Interviewer: Which surface does this nanobody cover on its target, a winged helix-turn-helix domain-containing protein from Acidobacteriota?

The target sequence is: MDAMATVEEIGTAAGIVWRFLRAEGPATLTSTERSVSLPRSLVSMALGWLAREGKLVVEIGERSVHYSVTD

The starting nanobody is: QVKLQQSGGGLVQPGGSLRLSCAASESISSAIALGWYRQAPGNQRELVATILISGNTYYADSVKGRFTISRDNAKNTVYLQMNNLEPGDTAVYYCNLLLDKGPPGFVQYWGQGTQVTVSS

Folding the sequences together gives this model.
């Protein structure tokens, strides 16, 4: 288990993930974490941040879940 | 353009140690994240360790307690100290630098890769 992320770290990661998904989405969690080069746990919290802000779109497929953003 | 020059890999016996270095051509003090990734034949590149601007570190479960990431901002260098190496650590190791610059967002730089081989 990695160390707990700070609120500042999660917010920074949310901005990075938003910019990636805006440009390259939809994408899976694995593709997102690889593309932004941040730990999976931090990317997952960033997606939660975007969801709380109402900016996240989740598409549930048969084999995978894809994320994109609105704006 | 930031260039990342890696060094420190090689062949080592199980239980041995290596220290990887990754020197950047520009300051790393404002980097959002510095990381080490590895890729073994037939596998996708995986995260090994990350150090954030805050100093917080993250490690893959498979390396916790054995590997330590650190940074020296004065030398613009990130390190990976690898202790108690196992054959499963055999891979090409890449350093990564994540910056919030360039249009219109963040930019990444990757080192050239350093082979680490753990074999008797």
């Amino acid at each position: 288990m990695d160390a707990m992320a700070t609120v500042e770290e999660i917010g920074t990661a949310a901005g990075i993930v938003w910019r990636f998904l805006r440009a390259e989405g939809p994408a899976t969690l694995t593709s997102t974490e690889r593309s932004v080069s941040l730990p999976r746990s931090l990317v997952s919290m960033a997606l939660g941040w975007l969801a709380r802000e109402g900016k996240l779109v989740v598409e549930i497929g048969e084999r995978s879940v894809h994320y994109s953003v609105t704006d | 353009q930031v260039k990342l020059q890696q060094s420190g890999g090689g062949l080592v016996q199980p239980g041995g140690s290596l220290r990887l270095s990754c020197a950047a051509s520009e300051s790393i003090s404002s980097a959002i994240a510095l990381g080490w990734y590895r890729q073994a034949p037939g596998n996708q590149r995986e995260l090994v360790a990350t150090i954030l601007i805050s100093g917080n570190t993250y490690y893959a479960d498979s390396v916790k307690g054995r590997f330590t990431i650190s940074r020296d901002n004065a030398k613009n260098t990130v390190y990976l100290q690898m202790n108690n190496l196992e054959p499963g650590d055999t891979a090409v190791y890449y350093c990564n630098l994540l910056l919030d610059k360039g249009p219109p967002g963040f930019v990444q730089y990757w080192g050239q890769g350093t082979q680490v081989t753990v074999s008797s």

Designer: It covers the N-terminal loop, a helix face bearing Glu9, Thr12, Ile16, Arg19 and Phe20, and the region around Leu38 and Pro39. Numbering is sequential along each chain, without an antibody scheme. All structures and changes in binding here are predictions, not measurements.

Interviewer: What happens in the first trial, Ser54→Ile in the binder's CDR2?

Designer: The variant is expected to be a far weaker binder. Serine hydrogen-bonds to the target's Glu9, which an isoleucine side chain cannot do. That may be the cause, though no reliable bound structure emerges.

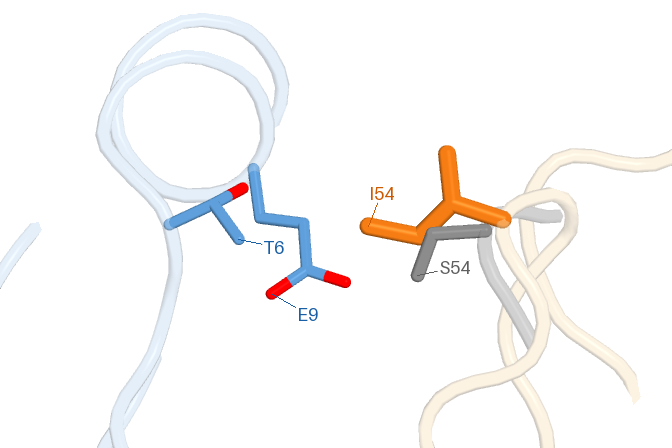
Ser54→Ile is laid onto the earlier pose near target Thr6 and Glu9, with the old side chain gray, the new one orange and target residues blue. The close-ups each come from a single predicted structure, whose polar contacts are dashed; the description keeps to bonds found in a majority of the models.

Interviewer: And Ala33→Phe, in CDR1?

Designer: A much weaker binder is expected. Alanine only grazes the target's Leu38. A ring may not fit there, but the variant's placement is too uncertain to tell.

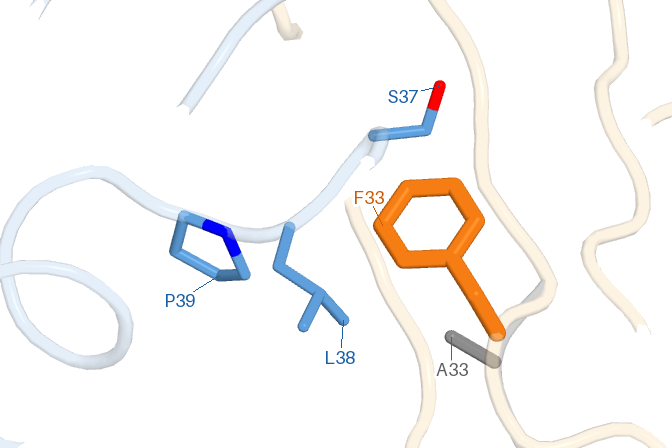
Ala33→Phe is overlaid on the earlier pose beside target Ser37, Leu38 and Pro39.

Interviewer: What about Leu52→His, in CDR2?

Designer: This too should be a far weaker binder, with no dependable pose. Leucine rests against the target's Glu9, and a flat, polar ring presumably fills its space poorly.

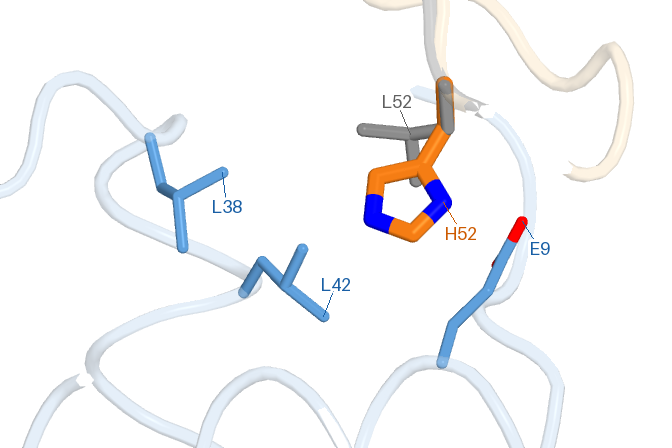
Leu52→His is superimposed on the earlier pose with target Glu9, Leu38 and Leu42.

Interviewer: What does Phe106→Tyr do in CDR3?

Designer: It is expected to give a stronger binder and becomes the reference, the design that subsequent trials build on. Phenylalanine touches the target's Ile16 and Phe20, while tyrosine keeps only Ile16, so the local contacts don't explain the gain. CDR2 also shifts: Ile53 and the Ser54 backbone engage target Glu9, while binder Asn56 trades its hydrogen bond there for packing against target Met4.

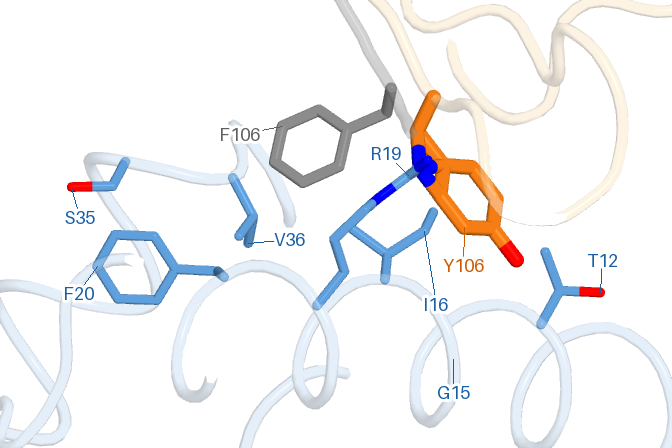
Phe106→Tyr appears with target Ile16, Arg19 and Phe20.

Interviewer: And Tyr106→Trp?

Designer: The expectation is a weaker binder. The larger ring keeps the target's Ile16 and adds Val36, but the binder's Pro104 loses a backbone hydrogen bond to target Arg19, and the new CDR2 packing goes. The bulk may nudge the nanobody out of position.

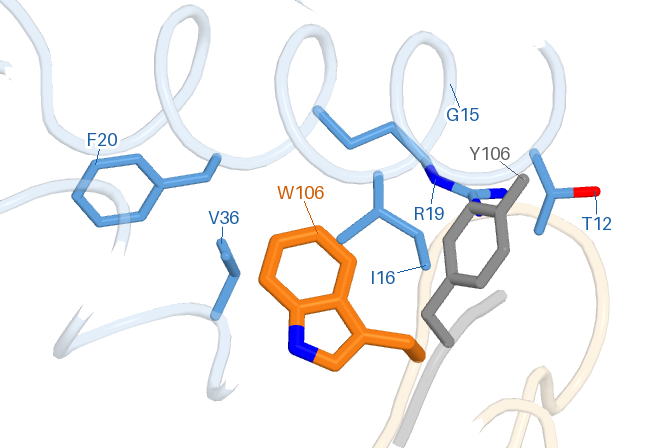
Tyr106→Trp is shown among target Ile16, Arg19, Phe20 and Val36.

Interviewer: How does Ser54→Asn fare?

Designer: It is expected to be a weaker binder. Asparagine still hydrogen-bonds to the target's Glu9, but the backbone bond that serine also makes disappears, along with packing by binder Ile53. Serine's small size probably matters as well as its polarity.

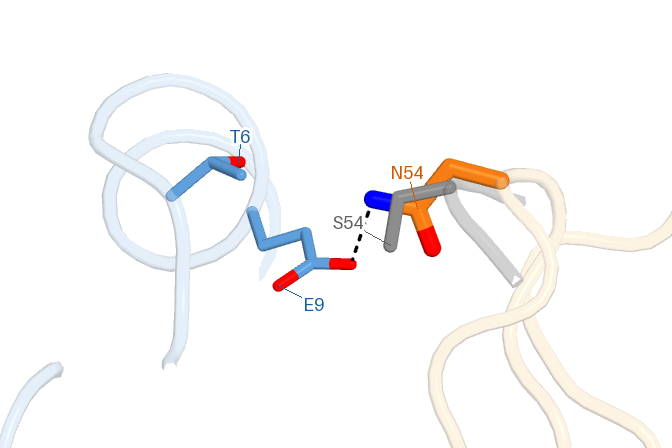
Ser54→Asn sits beside target Thr6 and Glu9.

Interviewer: What about Tyr59→Gln, in CDR2?

Designer: Predicted binding is about the same, so the reference stays. Neither side chain keeps a steady hold on the target.

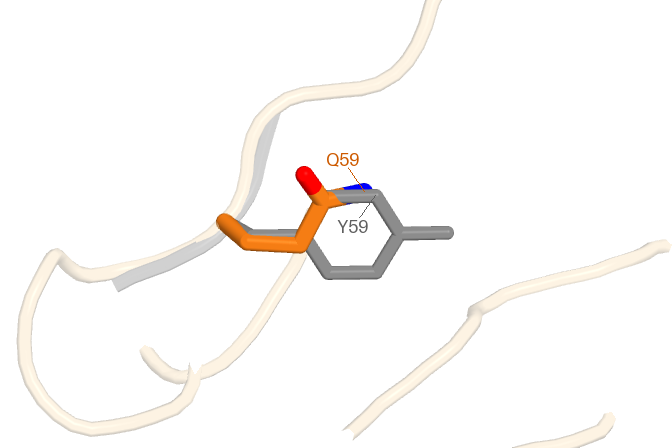
Tyr59→Gln is shown with no target residue close enough to draw.

Interviewer: And Gly105→Glu, in CDR3?

Designer: No real change is expected, and it isn't kept. Glycine just brushes the target's Arg19, and glutamate forms no lasting contact despite the opposite charges.

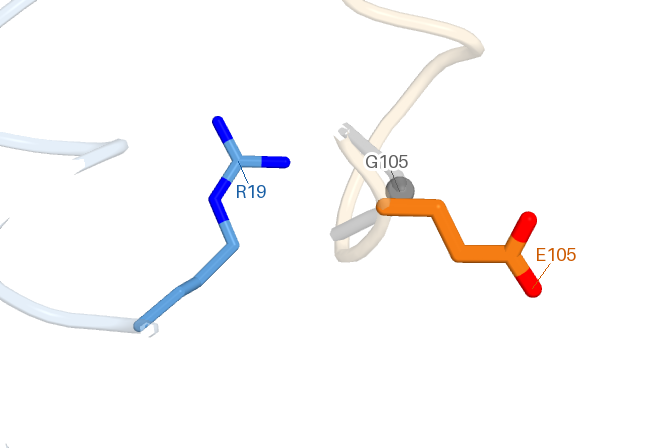
Gly105→Glu appears with target Arg19.

Interviewer: What comes of Ile32→Leu + Tyr59→Ser?

Designer: The pair is expected to make a stronger binder, and both enter the reference. In CDR1, isoleucine touches the target's Thr12 and Ile16, whereas leucine reaches Glu9, Thr12, Ala13 and Leu38, spanning helix and loop. Position 59 has no steady contact before or after. Leucine's different branching plausibly fits better, but neither substitution is tried alone.

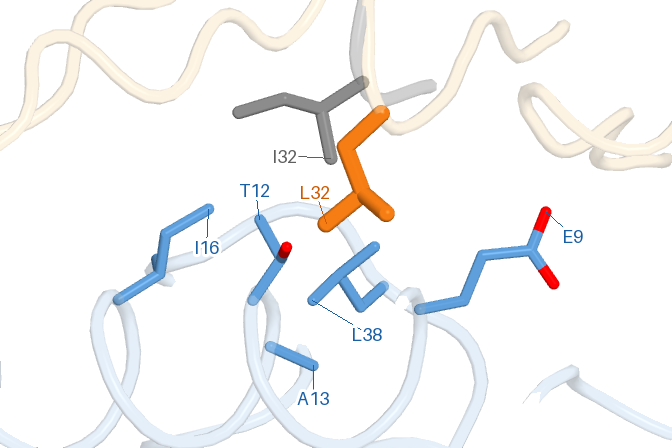
Ile32→Leu is drawn with target Glu9, Thr12, Ala13, Ile16 and Leu38.

Interviewer: And Tyr106→Leu?

Designer: That is expected to be a far weaker binder. In the current reference, tyrosine lies against the target's Ile16, Arg19 and Phe20. The leucine variant cannot be placed with confidence, suggesting that hydrophobicity alone doesn't replace a broad ring.

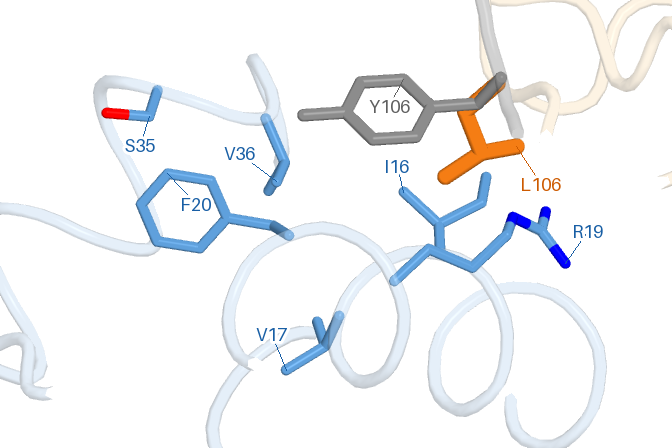
Tyr106→Leu is laid onto the earlier pose near target Ile16, Arg19 and Phe20.

Interviewer: What does Pro103→Tyr do in CDR3?

Designer: It leaves expected binding essentially unchanged, so proline stays. Either residue only skims the target's Arg19.

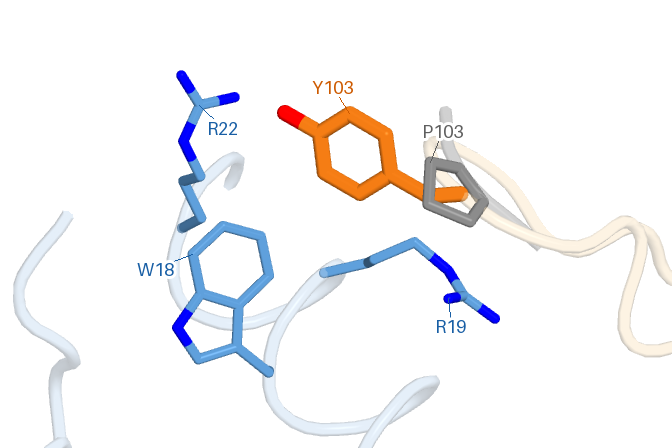
Pro103→Tyr is shown near target Trp18, Arg19 and Arg22.

Interviewer: How about Tyr58→Glu + Tyr106→Phe?

Designer: Together they should give a weaker binder. In CDR2, glutamate preserves tyrosine's contact with the target's Pro39 and adds a hydrogen bond to Ser41. Phenylalanine keeps target Ile16 but exchanges Arg19 and Phe20 for Val36. Undoing the earlier gain at 106 probably contributes, though glutamate's effect can't be separated.

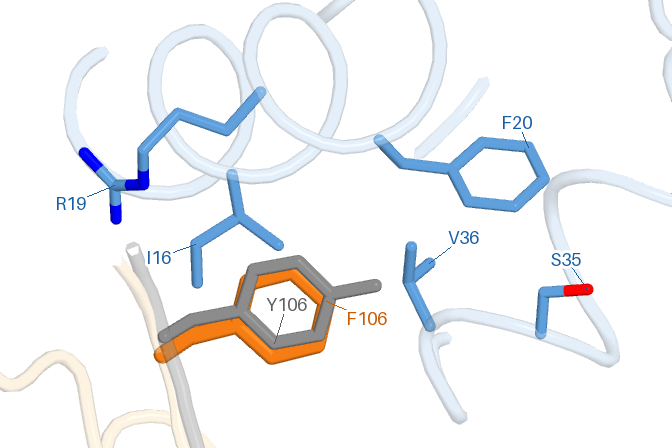
Tyr106→Phe appears with target Ile16, Arg19, Phe20 and Val36.

Interviewer: And Asn56→Asp, in CDR2?

Designer: A far weaker binder is expected, without a trustworthy pose. Asparagine packs against the target's Met4 and hydrogen-bonds to its backbone. Aspartate lacks the amide donor and brings negative charge near target Glu9, and either could be responsible.

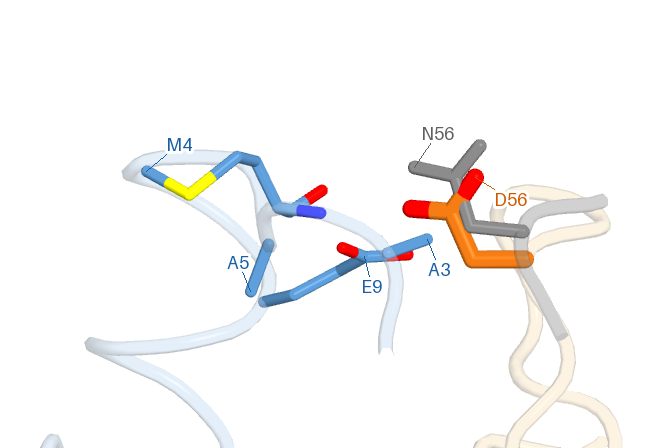
Asn56→Asp is overlaid on the earlier pose with target Ala3, Met4, Ala5 and Glu9.

Interviewer: What about Pro104→Leu, in CDR3?

Designer: This variant is expected to be a stronger binder and becomes the reference. Proline scarcely reaches the target's Arg19, and leucine has no steady contact, but the backbone of binder Gly102 gains a hydrogen bond to that arginine. Removing proline's constraint may let the loop settle more favorably.

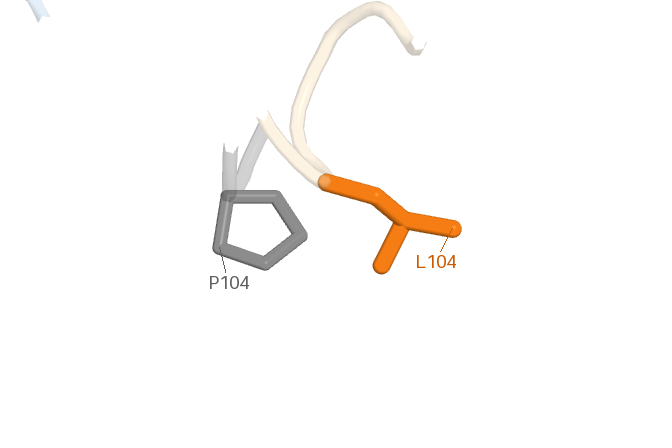
Pro104→Leu is shown without any target residue in drawing range.

Interviewer: And Ser30→Asn + Asp100→Pro?

Designer: The expected result is a much weaker binder, with no reliable placement. Ser30 in CDR1 has no stable contact, while Asp100 in CDR3 leans on the target's Thr12. Proline might distort CDR3, but this trial doesn't isolate it.

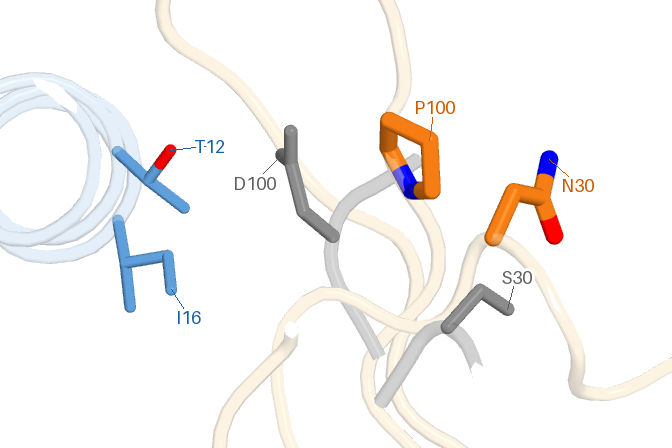
Ser30→Asn + Asp100→Pro is drawn with target Thr12 and Ile16.

Interviewer: What happens with Leu32→Trp + Leu52→Ile?

Designer: That design is expected to be a far weaker binder. Tryptophan swaps the target's Ala13 for Leu42, while position 52 loses target Ala5 and Leu42, keeping only Glu9. Binder Ile53 and Ser54 both lose their backbone hydrogen bonds to that glutamate. Extra bulk, altered branching or both may displace CDR2.

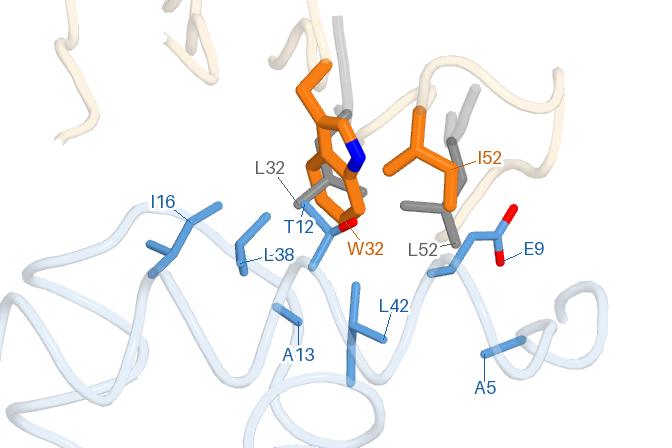
Leu32→Trp + Leu52→Ile appears among target Ala5, Glu9, Ala13, Leu38 and Leu42.

Interviewer: And Leu98→Met + Tyr106→Asn, both in CDR3?

Designer: A weaker binder is expected. Methionine keeps the target's Ile16 but trades Leu38 for Val36. Asparagine still touches target Ile16 and Arg19, and hydrogen-bonds to the Ile16 backbone, but loses Phe20. Binder Asp100 gains a salt bridge to target Arg19, yet the added polar contacts apparently don't offset the altered packing.

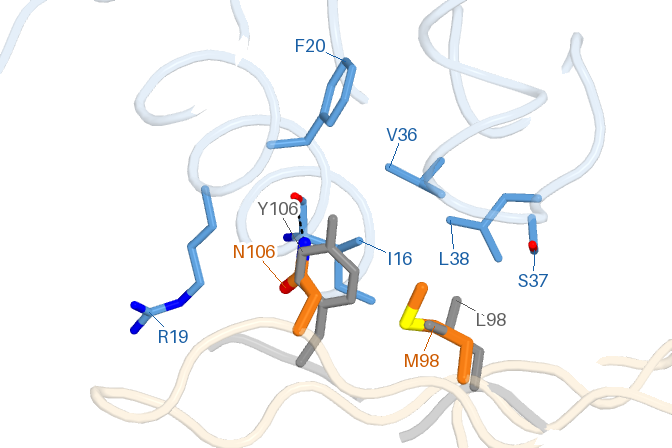
Leu98→Met + Tyr106→Asn is shown with target Ile16, Arg19, Phe20, Val36 and Leu38.

Interviewer: Which design comes out best overall?

Designer: The one carrying Ile32→Leu + Tyr59→Ser + Pro104→Leu + Phe106→Tyr, which is expected to be a far stronger binder than the starting nanobody and has a confidently predicted interface.

Its sequence is: QVKLQQSGGGLVQPGGSLRLSCAASESISSALALGWYRQAPGNQRELVATILISGNTYSADSVKGRFTISRDNAKNTVYLQMNNLEPGDTAVYYCNLLLDKGPLGYVQYWGQGTQVTVSS

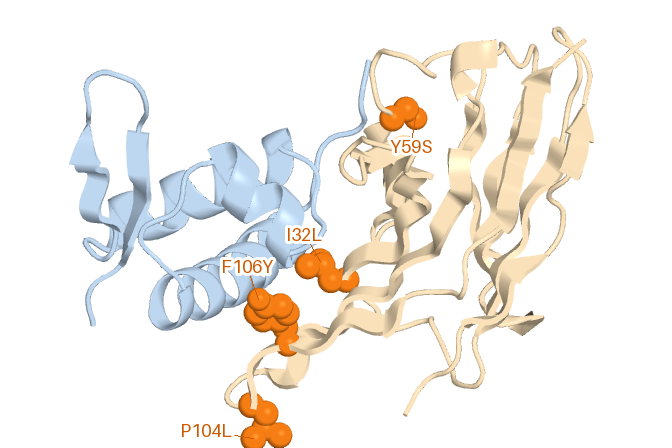
The whole final complex shows the target in pale blue and the binder in pale orange, with side chains that differ from the start as orange spheres.

Interviewer: So what does this target want from a binder?

Designer: The predictions favor a CDR2 fitted closely around the target's Glu9, with leucine at 52, a small hydrogen-bonding serine at 54, and a neutral asparagine at 56 to meet the backbone of target Met4. They favor tyrosine at 106 against target Ile16, Arg19 and Phe20, and leucine over proline at 104. Leucines at 32 and 98 bridge the target's helix and its Leu38, though the evidence for each comes from paired substitutions.

The binder's framework also carries contacts, none of them varied: Tyr37 with target Ser37, Gln44 with target Arg34, Leu47 and Thr50 with target Pro39, and Lys64 with target Asp2. The single substitutions at binder positions 59, 103 and 105 make little predicted difference. The predictions argue against a large ring at 33, histidine at 52, larger side chains at 54, negative charge at 56, and either enlarging or removing the ring at 106.